Nanobody substitutions against a cupin barrel protein

The target is the Cupin 2 conserved barrel domain protein of Aminomonas paucivorans, or possibly one domain of it. All structures and binding changes here are computed, and none is measured in the lab. Numbering is sequential along each chain and follows no antibody scheme.

Target: MEERTVRAWTRAETERREGDPHPRFPGVTLKERADGAVRVLTVRVEPDREIGTHRHEREWEIHQVLEGRGCLETEEGTFPYEPGAGTRIPPRVSHRVAAGPEGLLLLAVFAPQDASA

Starting nanobody: QVQLVESGGGLVQPGGSLRLSCVASGFTLGDYSMNWFRQAPGKEREFVAGVNWRSGIKYYADSVKGRFTVSRDDAKNTVYLQMNSLKPEDTGVYYCKRVDADTLRSLWGQGTQVTVSS

The two are predicted to dock like this:
Amino acid sequence: MEERTVRAWTRAETERREGDPHPRFPGVTLKERADGAVRVLTVRVEPDREIGTHRHEREWEIHQVLEGRGCLETEEGTFPYEPGAGTRIPPRVSHRVAAGPEGLLLLAVFAPQDASA
Amino acid sequence: QVQLVESGGGLVQPGGSLRLSCVASGFTLGDYSMNWFRQAPGKEREFVAGVNWRSGIKYYADSVKGRFTVSRDDAKNTVYLQMNSLKPEDTGVYYCKRVDADTLRSLWGQGTQVTVSS
């Protein structure tokens, strides 16, 4: 079912400490910005906390680092996270996000693997 | 059909108490994290309290700690929010939210109005 409504949010809204706890990883807060086939979350990882190793079976996951520092760890390597850094994670690729002493604020986008026509 | 229905809201004086209920249909509560949010006029929905699907650990926003208690009754497929020592700042529409631990997809209820006013 397609989403036909524009979703918009501001820098001030992005920076608010809002959202709910991640169901699996303590110290991680999720704020839904857009739902539907393509989902958009703002993800906050508290200082020295992590989104532990996991994978998504049927979705591409895209990150853009908005604030803070840390890394993305995968079997293929470790990618530094700092403001402006971005990654695209294929379905079924295991990954872990670790925040440094400043924490991390990410934009996370989930897109279905069947987006090809 | 899968849905969440909140009830128990109303008008109450400062210092009063209310108990909200969120009845789930079409799924088993015990498989999901269940959260309460509220929305004041002109503001975004904000997290209030929740209960983790696996551990049963309860989480509270700083603004409600010590005053609100979240609980669940799996036999009745219902989540509760006991709100004590209510303040005018607690006024808003209260929503129940289901979160899938694997996909992170959300299901929202329709909300119940809470008004704290003299």

The starting design sits against the target loop running from Asp20 to Arg24. Binder Asn35, Phe37 and Lys97 surround target Asp20, while Phe47 and Tyr59 rest on target Pro21. The binder's CDR3 covers target Pro23 and reaches Leu30 and Arg39 on the nearby strands. Framework Glu44 pairs with target Arg16 and Lys31.

Mutant 1. Y59E replaces a CDR2 ring lying on target Pro21, and K97W replaces the CDR3 lysine paired with target Asp20. What the pair produces is much weaker predicted binding, and the starting design stays. No reliable complex emerges. Losing a salt bridge and putting an acid against proline could each contribute.

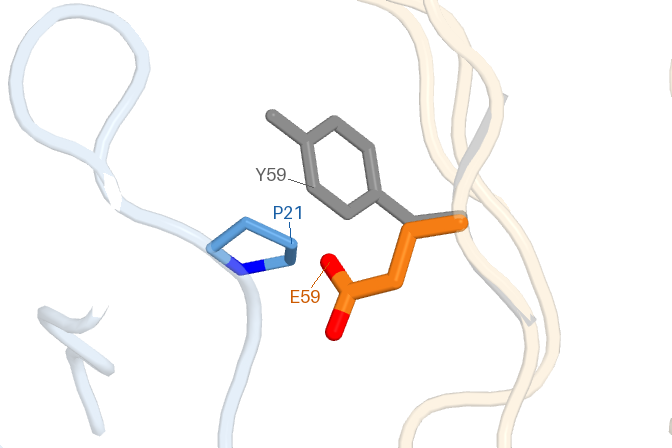
Y59E overlaid on the earlier pose near Pro21, with the old side chain gray, the new one orange and target residues blue. Each close-up shows one of several predicted models, with close polar atoms joined by dashes; a bond that most other predictions lack is treated as absent in the text.

Mutant 2. N52Q and W53P alter CDR2, where Asn52 hydrogen-bonds to the backbone of target Pro23 and Trp53 grazes target Pro23 and Arg24. They render the modelled binder stickier, making this the best design so far. Gln52 bonds instead to the backbone of target His22 and, along with binder Ser33, lies against Pro23. Pro53 makes only light contact, and binder Arg54 no longer crowds target Arg24. A closer fit with less repulsion may explain the gain.

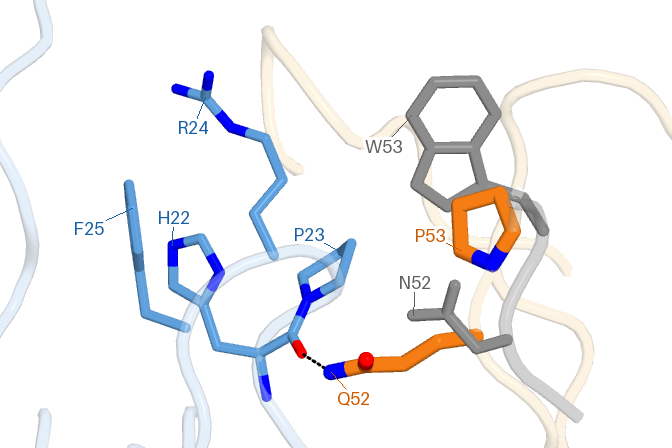
N52Q and W53P beside target His22, Pro23 and Arg24.

Mutant 3. N35K changes the CDR1 residue hydrogen-bonded to target Asp20, Y59F the ring on target Pro21, and T103Q a CDR3 residue with a backbone bond to target Arg39. Bearing these substitutions, the binder is predicted to bind far less strongly, and they are dropped. No dependable pose results. Lys35 may fit poorly beside Lys97, despite a charge that suits aspartate.

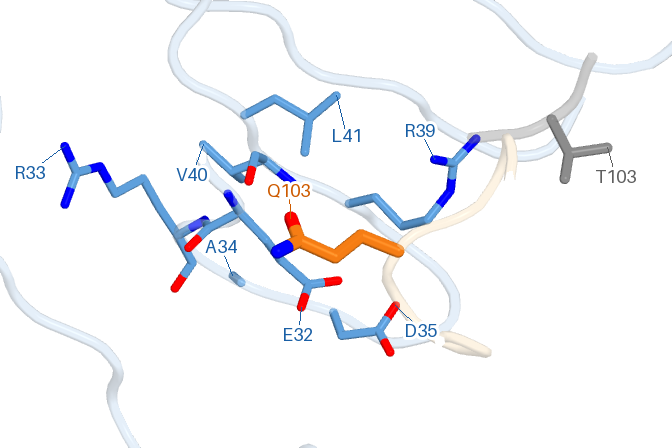
T103Q overlaid on the earlier pose near target Arg39 and Leu41.

Mutant 4. K58L changes a CDR2 residue with no lasting contact, while in CDR3, V99L changes one on target Pro23 and S106G one brushing target Glu32. Predicted recognition is better, and this becomes the best design so far. Leu99 spans target Asp20 and Pro23, plausibly filling space that valine leaves open. Leu58 and Gly106 make no steady contact. Binder Arg45 gains a backbone bond to target Lys31, and Phe47 reaches target Gly19. Pro53 settles on Pro23 as Gln52 leaves it.

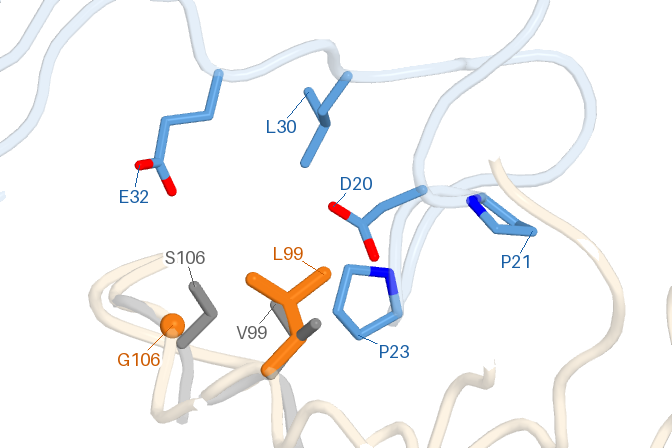
V99L and S106G with target Asp20, Pro23 and Glu32.

Mutant 5. D102R reverses the CDR3 charge paired with target Arg24, and L104M replaces a leucine nestled among target His22, Pro23, Leu30 and Leu41. The result is much weaker computed binding, so mutant 4 stands. Arg102 loses the salt bridge and merely skims target His56. Met104 reaches target Phe110 but gives up His22 and Pro23. Both changes probably loosen the hold on the loop.

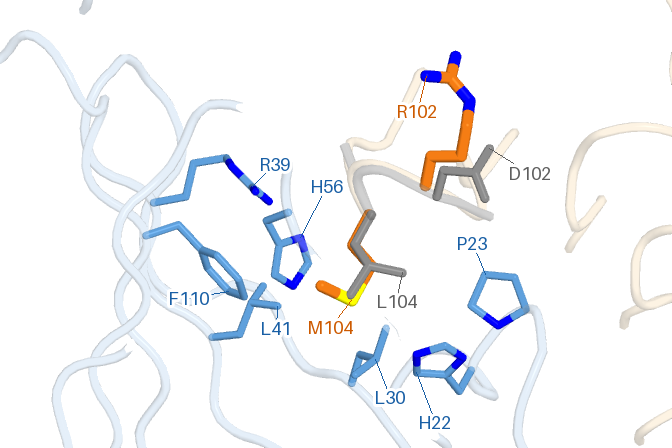
L104M and D102R near target Pro23, Leu30, His56 and Phe110.

Mutant 6. G30I and S33A alter CDR1, where Gly30 has no steady contact and Ser33 touches target Pro23. Y59V shrinks the residue on target Pro21, and G106S restores serine at a position now out of contact. The four make the binder stickier in the model, giving a new best design so far. Ala33 and Val59 keep their proline contacts, Ile30 stays clear, and Ser106 hydrogen-bonds to target Glu32, which loses a salt bridge to binder Lys97. Small nonpolar groups plausibly suit the prolines, though no single substitution can be credited.

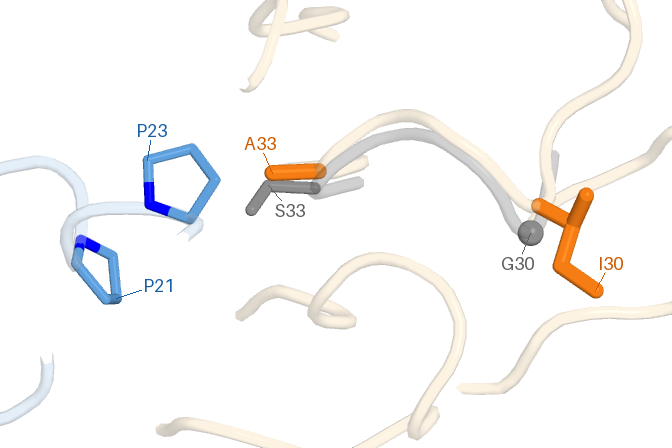
S33A and G30I with target Pro21 and Pro23.

Mutant 7. P53E and A101R put charges where the binder touches target Pro23 and, for Ala101, Arg24. R105G removes a CDR3 side chain that lies along target Arg39 and pairs with target Glu59. With these, the binder is expected to bind far less strongly, and mutant 6 stands. Gly105 loses the salt bridge, Glu53 scarcely reaches the loop, and Arg101 sits against Arg24, where like charges may repel. Binder Glu46 and Phe47 also lose target Glu18.

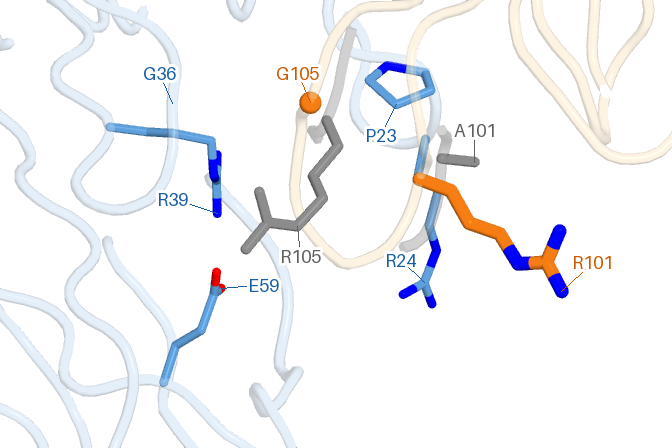
A101R and R105G near target Arg24, Arg39 and Glu59.

Mutant 8. P53D replaces the proline on target Pro23, and K97N removes the charge facing target Asp20. Modelled recognition is far poorer, so neither is kept. The binder shifts, and Asp53 gains a salt bridge to target Arg24 and a backbone bond to Pro23. Asn97 loses contact, however, and binder Asn35 loses its bond to Asp20. The new pairing apparently cannot make up for these losses.

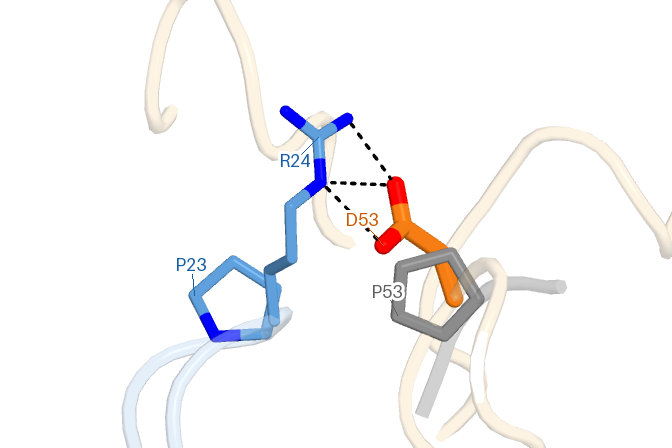
P53D near target Pro23 and Arg24, with the old binder overlaid on the new pose.

Mutant 9. K97R keeps the charge facing target Asp20, and L99V shortens the residue spanning target Asp20 and Pro23. What they produce is weaker predicted binding, and mutant 6 holds. Arg97 pairs with both Asp20 and target Glu32, and Val99 still touches both loop residues, so the local contacts do not explain the decline. It may reflect lost framework contacts with target Glu18, Lys31 and Arg33.

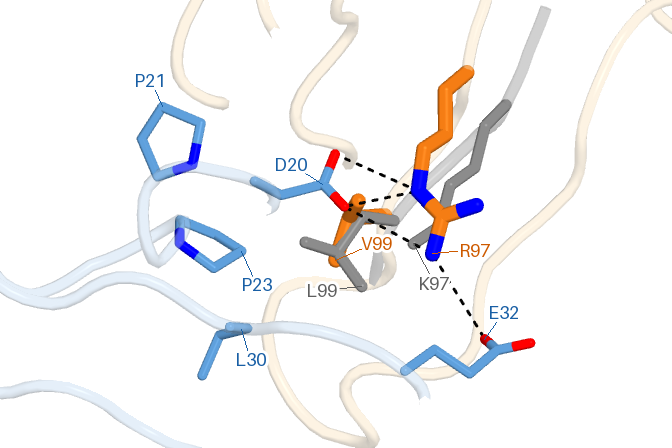
L99V and K97R with target Asp20, Pro23 and Glu32.

Mutant 10. N35H changes a hydrogen-bond partner of target Asp20. In CDR3, D100L changes a residue grazing target Pro23, A101S one on Pro23 and Arg24, and L104N the leucine against His22, Pro23 and Leu30. They leave the modelled binder far less sticky and are set aside. No credible pose is found. Polar Asn104 seems ill suited to its largely nonpolar surroundings, though it is only one suspect.

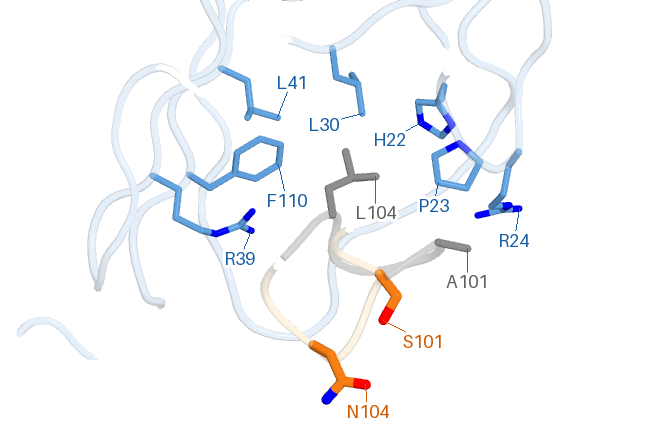
L104N and A101S overlaid on the earlier pose near target Pro23, Arg24 and Leu30.

Mutant 11. Q52E charges the residue bonded to the backbone of target His22, while L99Y and L104F put rings in place of both leucines on target Pro23. So substituted, the binder is predicted to bind far less strongly, and mutant 6 remains. Its placement is uncertain. Glutamate lacks glutamine's hydrogen-bond donor, and the rings may be too bulky.

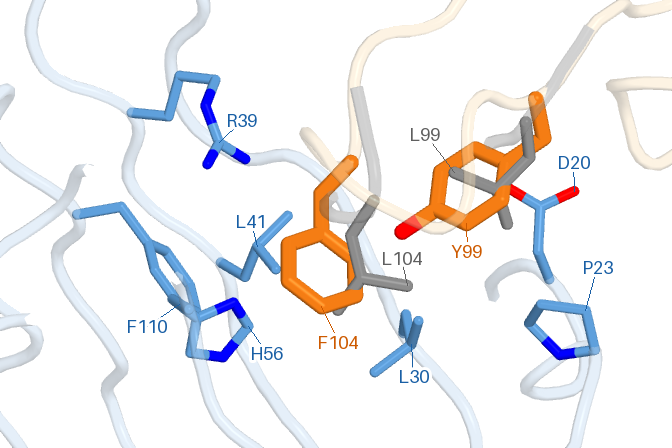
L104F and L99Y near target Asp20, Pro23 and Leu30.

Mutant 12. K97H and R105Y replace the partners of target Asp20 and Glu59, and L99Y enlarges the leucine on target Asp20 and Pro23. Computed recognition is far poorer, and the set is discarded. There is no trustworthy pose. Histidine is mostly uncharged at neutral pH, so both salt bridges are probably forfeited.

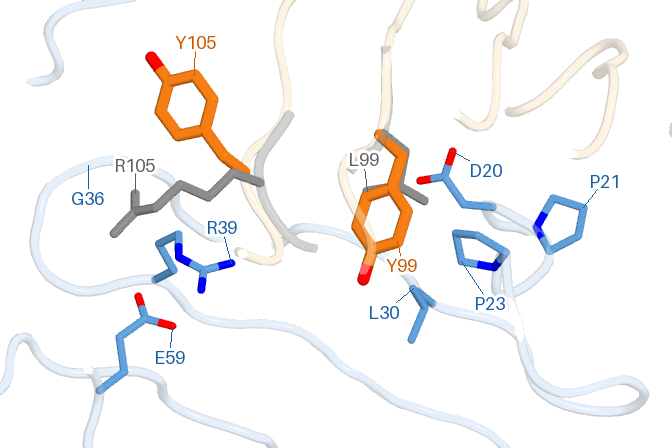
L99Y and R105Y overlaid on the earlier pose near target Asp20, Pro23 and Glu59.

Mutant 13. N35Y and S106Y enlarge two small residues that hydrogen-bond to target Asp20 and Glu32, respectively. The pair yields much weaker predicted binding and is not kept. Tyr35 lies on target Pro21 and bonds to its backbone, while Tyr106 only leans on Glu32. Both acids lose a hydrogen bond, which the added bulk apparently does not repay.

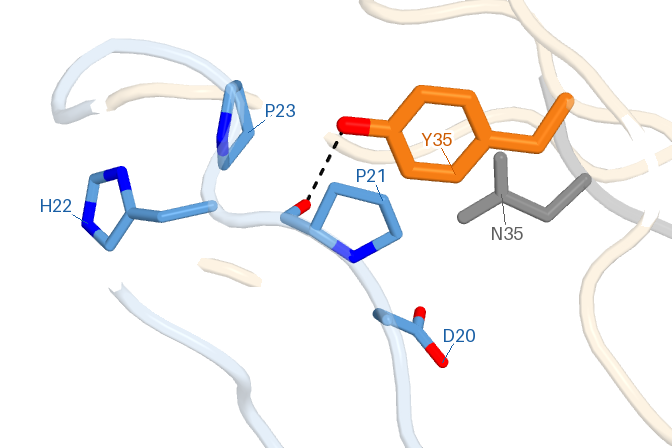
N35Y beside target Asp20 and Pro21.

Mutant 14. A33S changes a residue on target Pro23, Q52N shortens the one bonded to target His22, and R54K changes a CDR2 residue without steady contact. They render the binder far less sticky in the model, leaving mutant 6 in place. Ser33 keeps its contact and Lys54 stays clear, but Asn52 only brushes the loop, and binder Phe47 loses target Glu18. Asparagine bonds to the loop in the starting design, so its shorter reach may matter only in this setting.

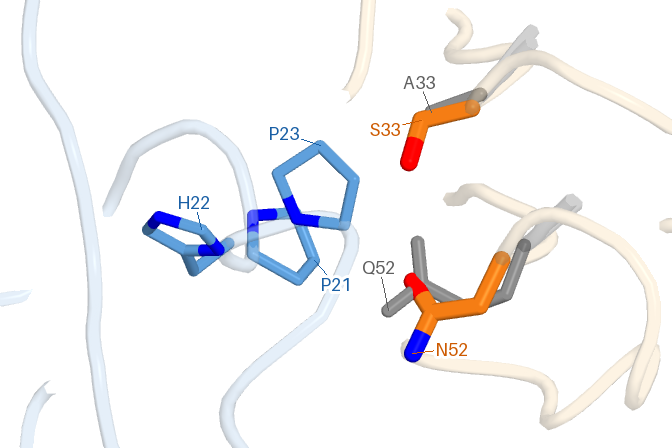
Q52N and A33S beside target Pro21, His22 and Pro23.

Mutant 15. N35K and V59Y change the residues on target Asp20 and Pro21. A101P and R105P put prolines into CDR3, where the old residues meet target Pro23 and Arg24, and Arg39 and Glu59, respectively. Carrying all four, the binder is expected to bind far less strongly, and they are dropped. The pose moves: Lys35 and Tyr59 engage Asp20, Pro101 meets target His22, Pro23 and Leu30, and Pro105 loses Glu59. The prolines may distort CDR3 enough to outweigh the new bonds.

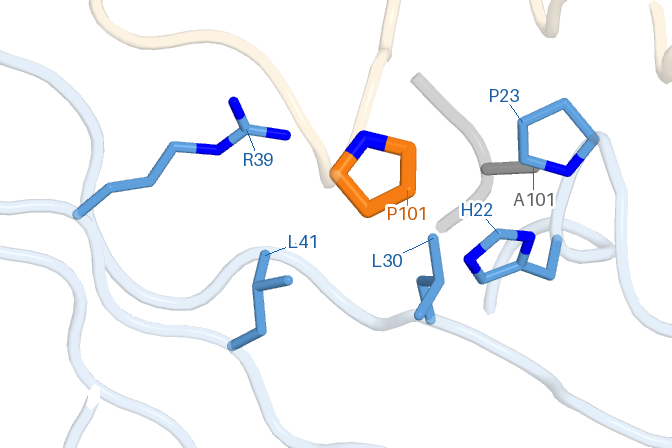
A101P near target His22, Pro23 and Leu30, with the old binder overlaid on the new pose.

Mutant 16. K97R alters the partner of target Asp20, D100L a residue skimming target Pro23, and R105G the partner of target Glu59. Predicted recognition is far poorer, and mutant 6 stands. No convincing complex forms. Arg97 is compatible with docking in mutant 9, so the other substitutions probably add to the damage.

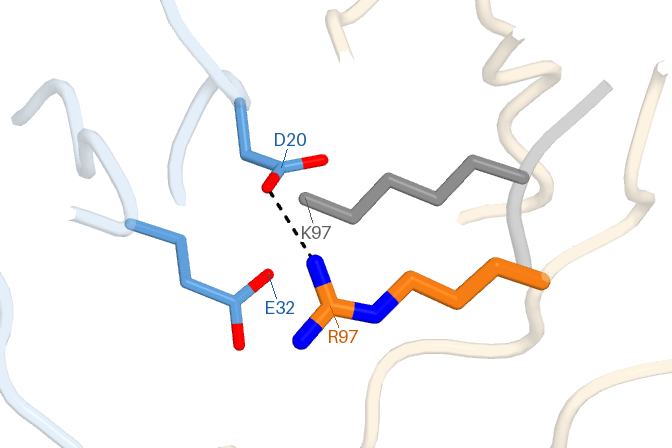
K97R with target Asp20 and Glu32.

Mutant 17. K97T, D102K and S106R replace the partners of target Asp20, Arg24 and Glu32, and L99F enlarges the leucine on target Asp20 and Pro23. What follows is much weaker computed binding, so none is kept. The binder finds no dependable position, plausibly because two salt bridges go and Lys102 would face an arginine.

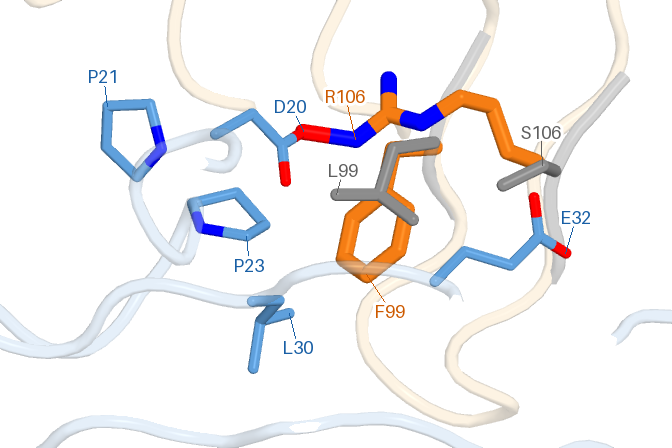
L99F and S106R near target Asp20, Pro23 and Glu32.

Mutant 18. K97I removes the charge paired with target Asp20, and A101W greatly enlarges a residue against target Pro23 and Arg24. They make the modelled binder far less sticky and are set aside. With no reliable pose to inspect, an unpaired Asp20 and crowding at the loop are both possible causes.

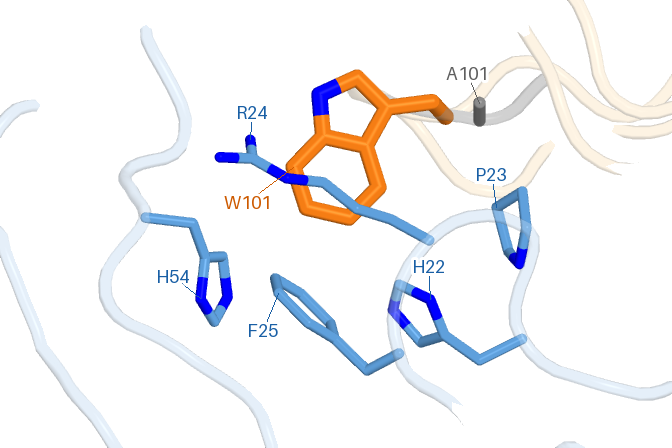
A101W near target Pro23, Arg24 and Phe25.

Mutant 19. L99P, A101S and D102N change the CDR3 residues covering target Asp20, Pro23 and Arg24, and T103I changes one with a backbone bond to target Arg39. Bearing these, the binder is predicted to bind far less strongly, and they are dropped. No pose is well supported. Proline may bend CDR3, and Asn102 cannot form a salt bridge.

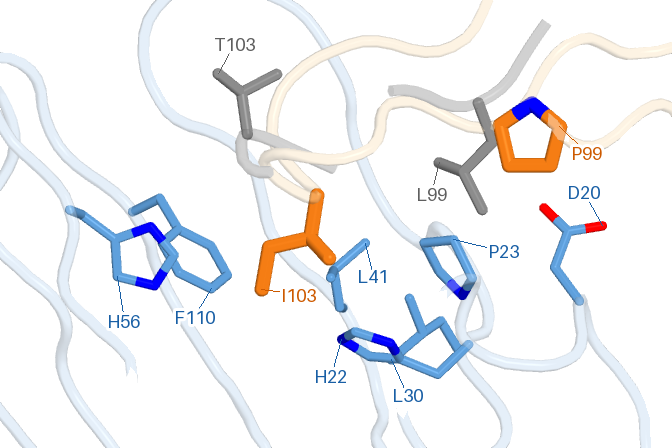
T103I and L99P near target Asp20, Pro23 and Leu41.

The best design overall is mutant 6, carrying G30I, S33A, N52Q, W53P, K58L, Y59V and V99L. Its interface is modelled with confidence, and its predicted binding is far better than that of the starting design.

Final nanobody: QVQLVESGGGLVQPGGSLRLSCVASGFTLIDYAMNWFRQAPGKEREFVAGVQPRSGILVYADSVKGRFTVSRDDAKNTVYLQMNSLKPEDTGVYYCKRLDADTLRSLWGQGTQVTVSS

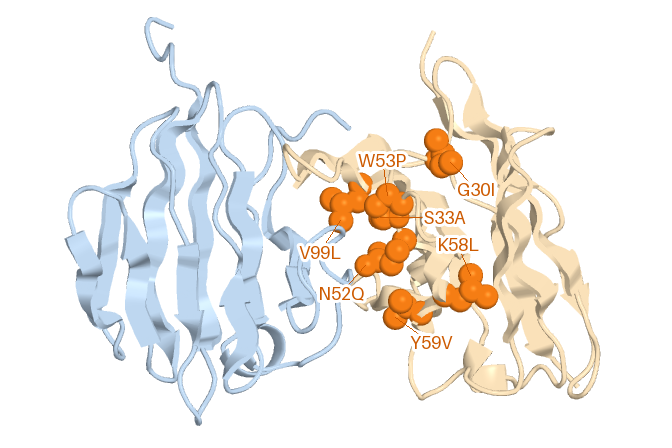
The final complex, with the target pale blue, the binder pale orange and side chains that differ from the start as orange spheres.

The predictions favor a binder that holds the target loop from Asp20 to Arg24, although every mutant combines substitutions, so preferences at single positions are inferred. Target Asp20 is best served by lysine at binder position 97 and asparagine at 35, and every mutant changing either fares worse. Target Pro21 and Pro23 suit modest nonpolar side chains, namely binder Ala33, Pro53, Val59, Leu99, Ala101 and Leu104, with Gln52 bonding to the loop's backbone.

Around that core, the predictions favor binder Asp102 facing target Arg24, Arg105 reaching target Glu59, and Ser106 bonding to target Glu32. Framework residues 44 to 47 add contacts with target Arg16, Glu18, Lys31 and Arg33, some of which are often lost in weaker mutants. The changes to avoid are aromatic rings at binder positions 35, 99, 101 or 104, positive charge facing target Arg24, prolines in CDR3, and new contacts gained at the expense of those to target Asp20.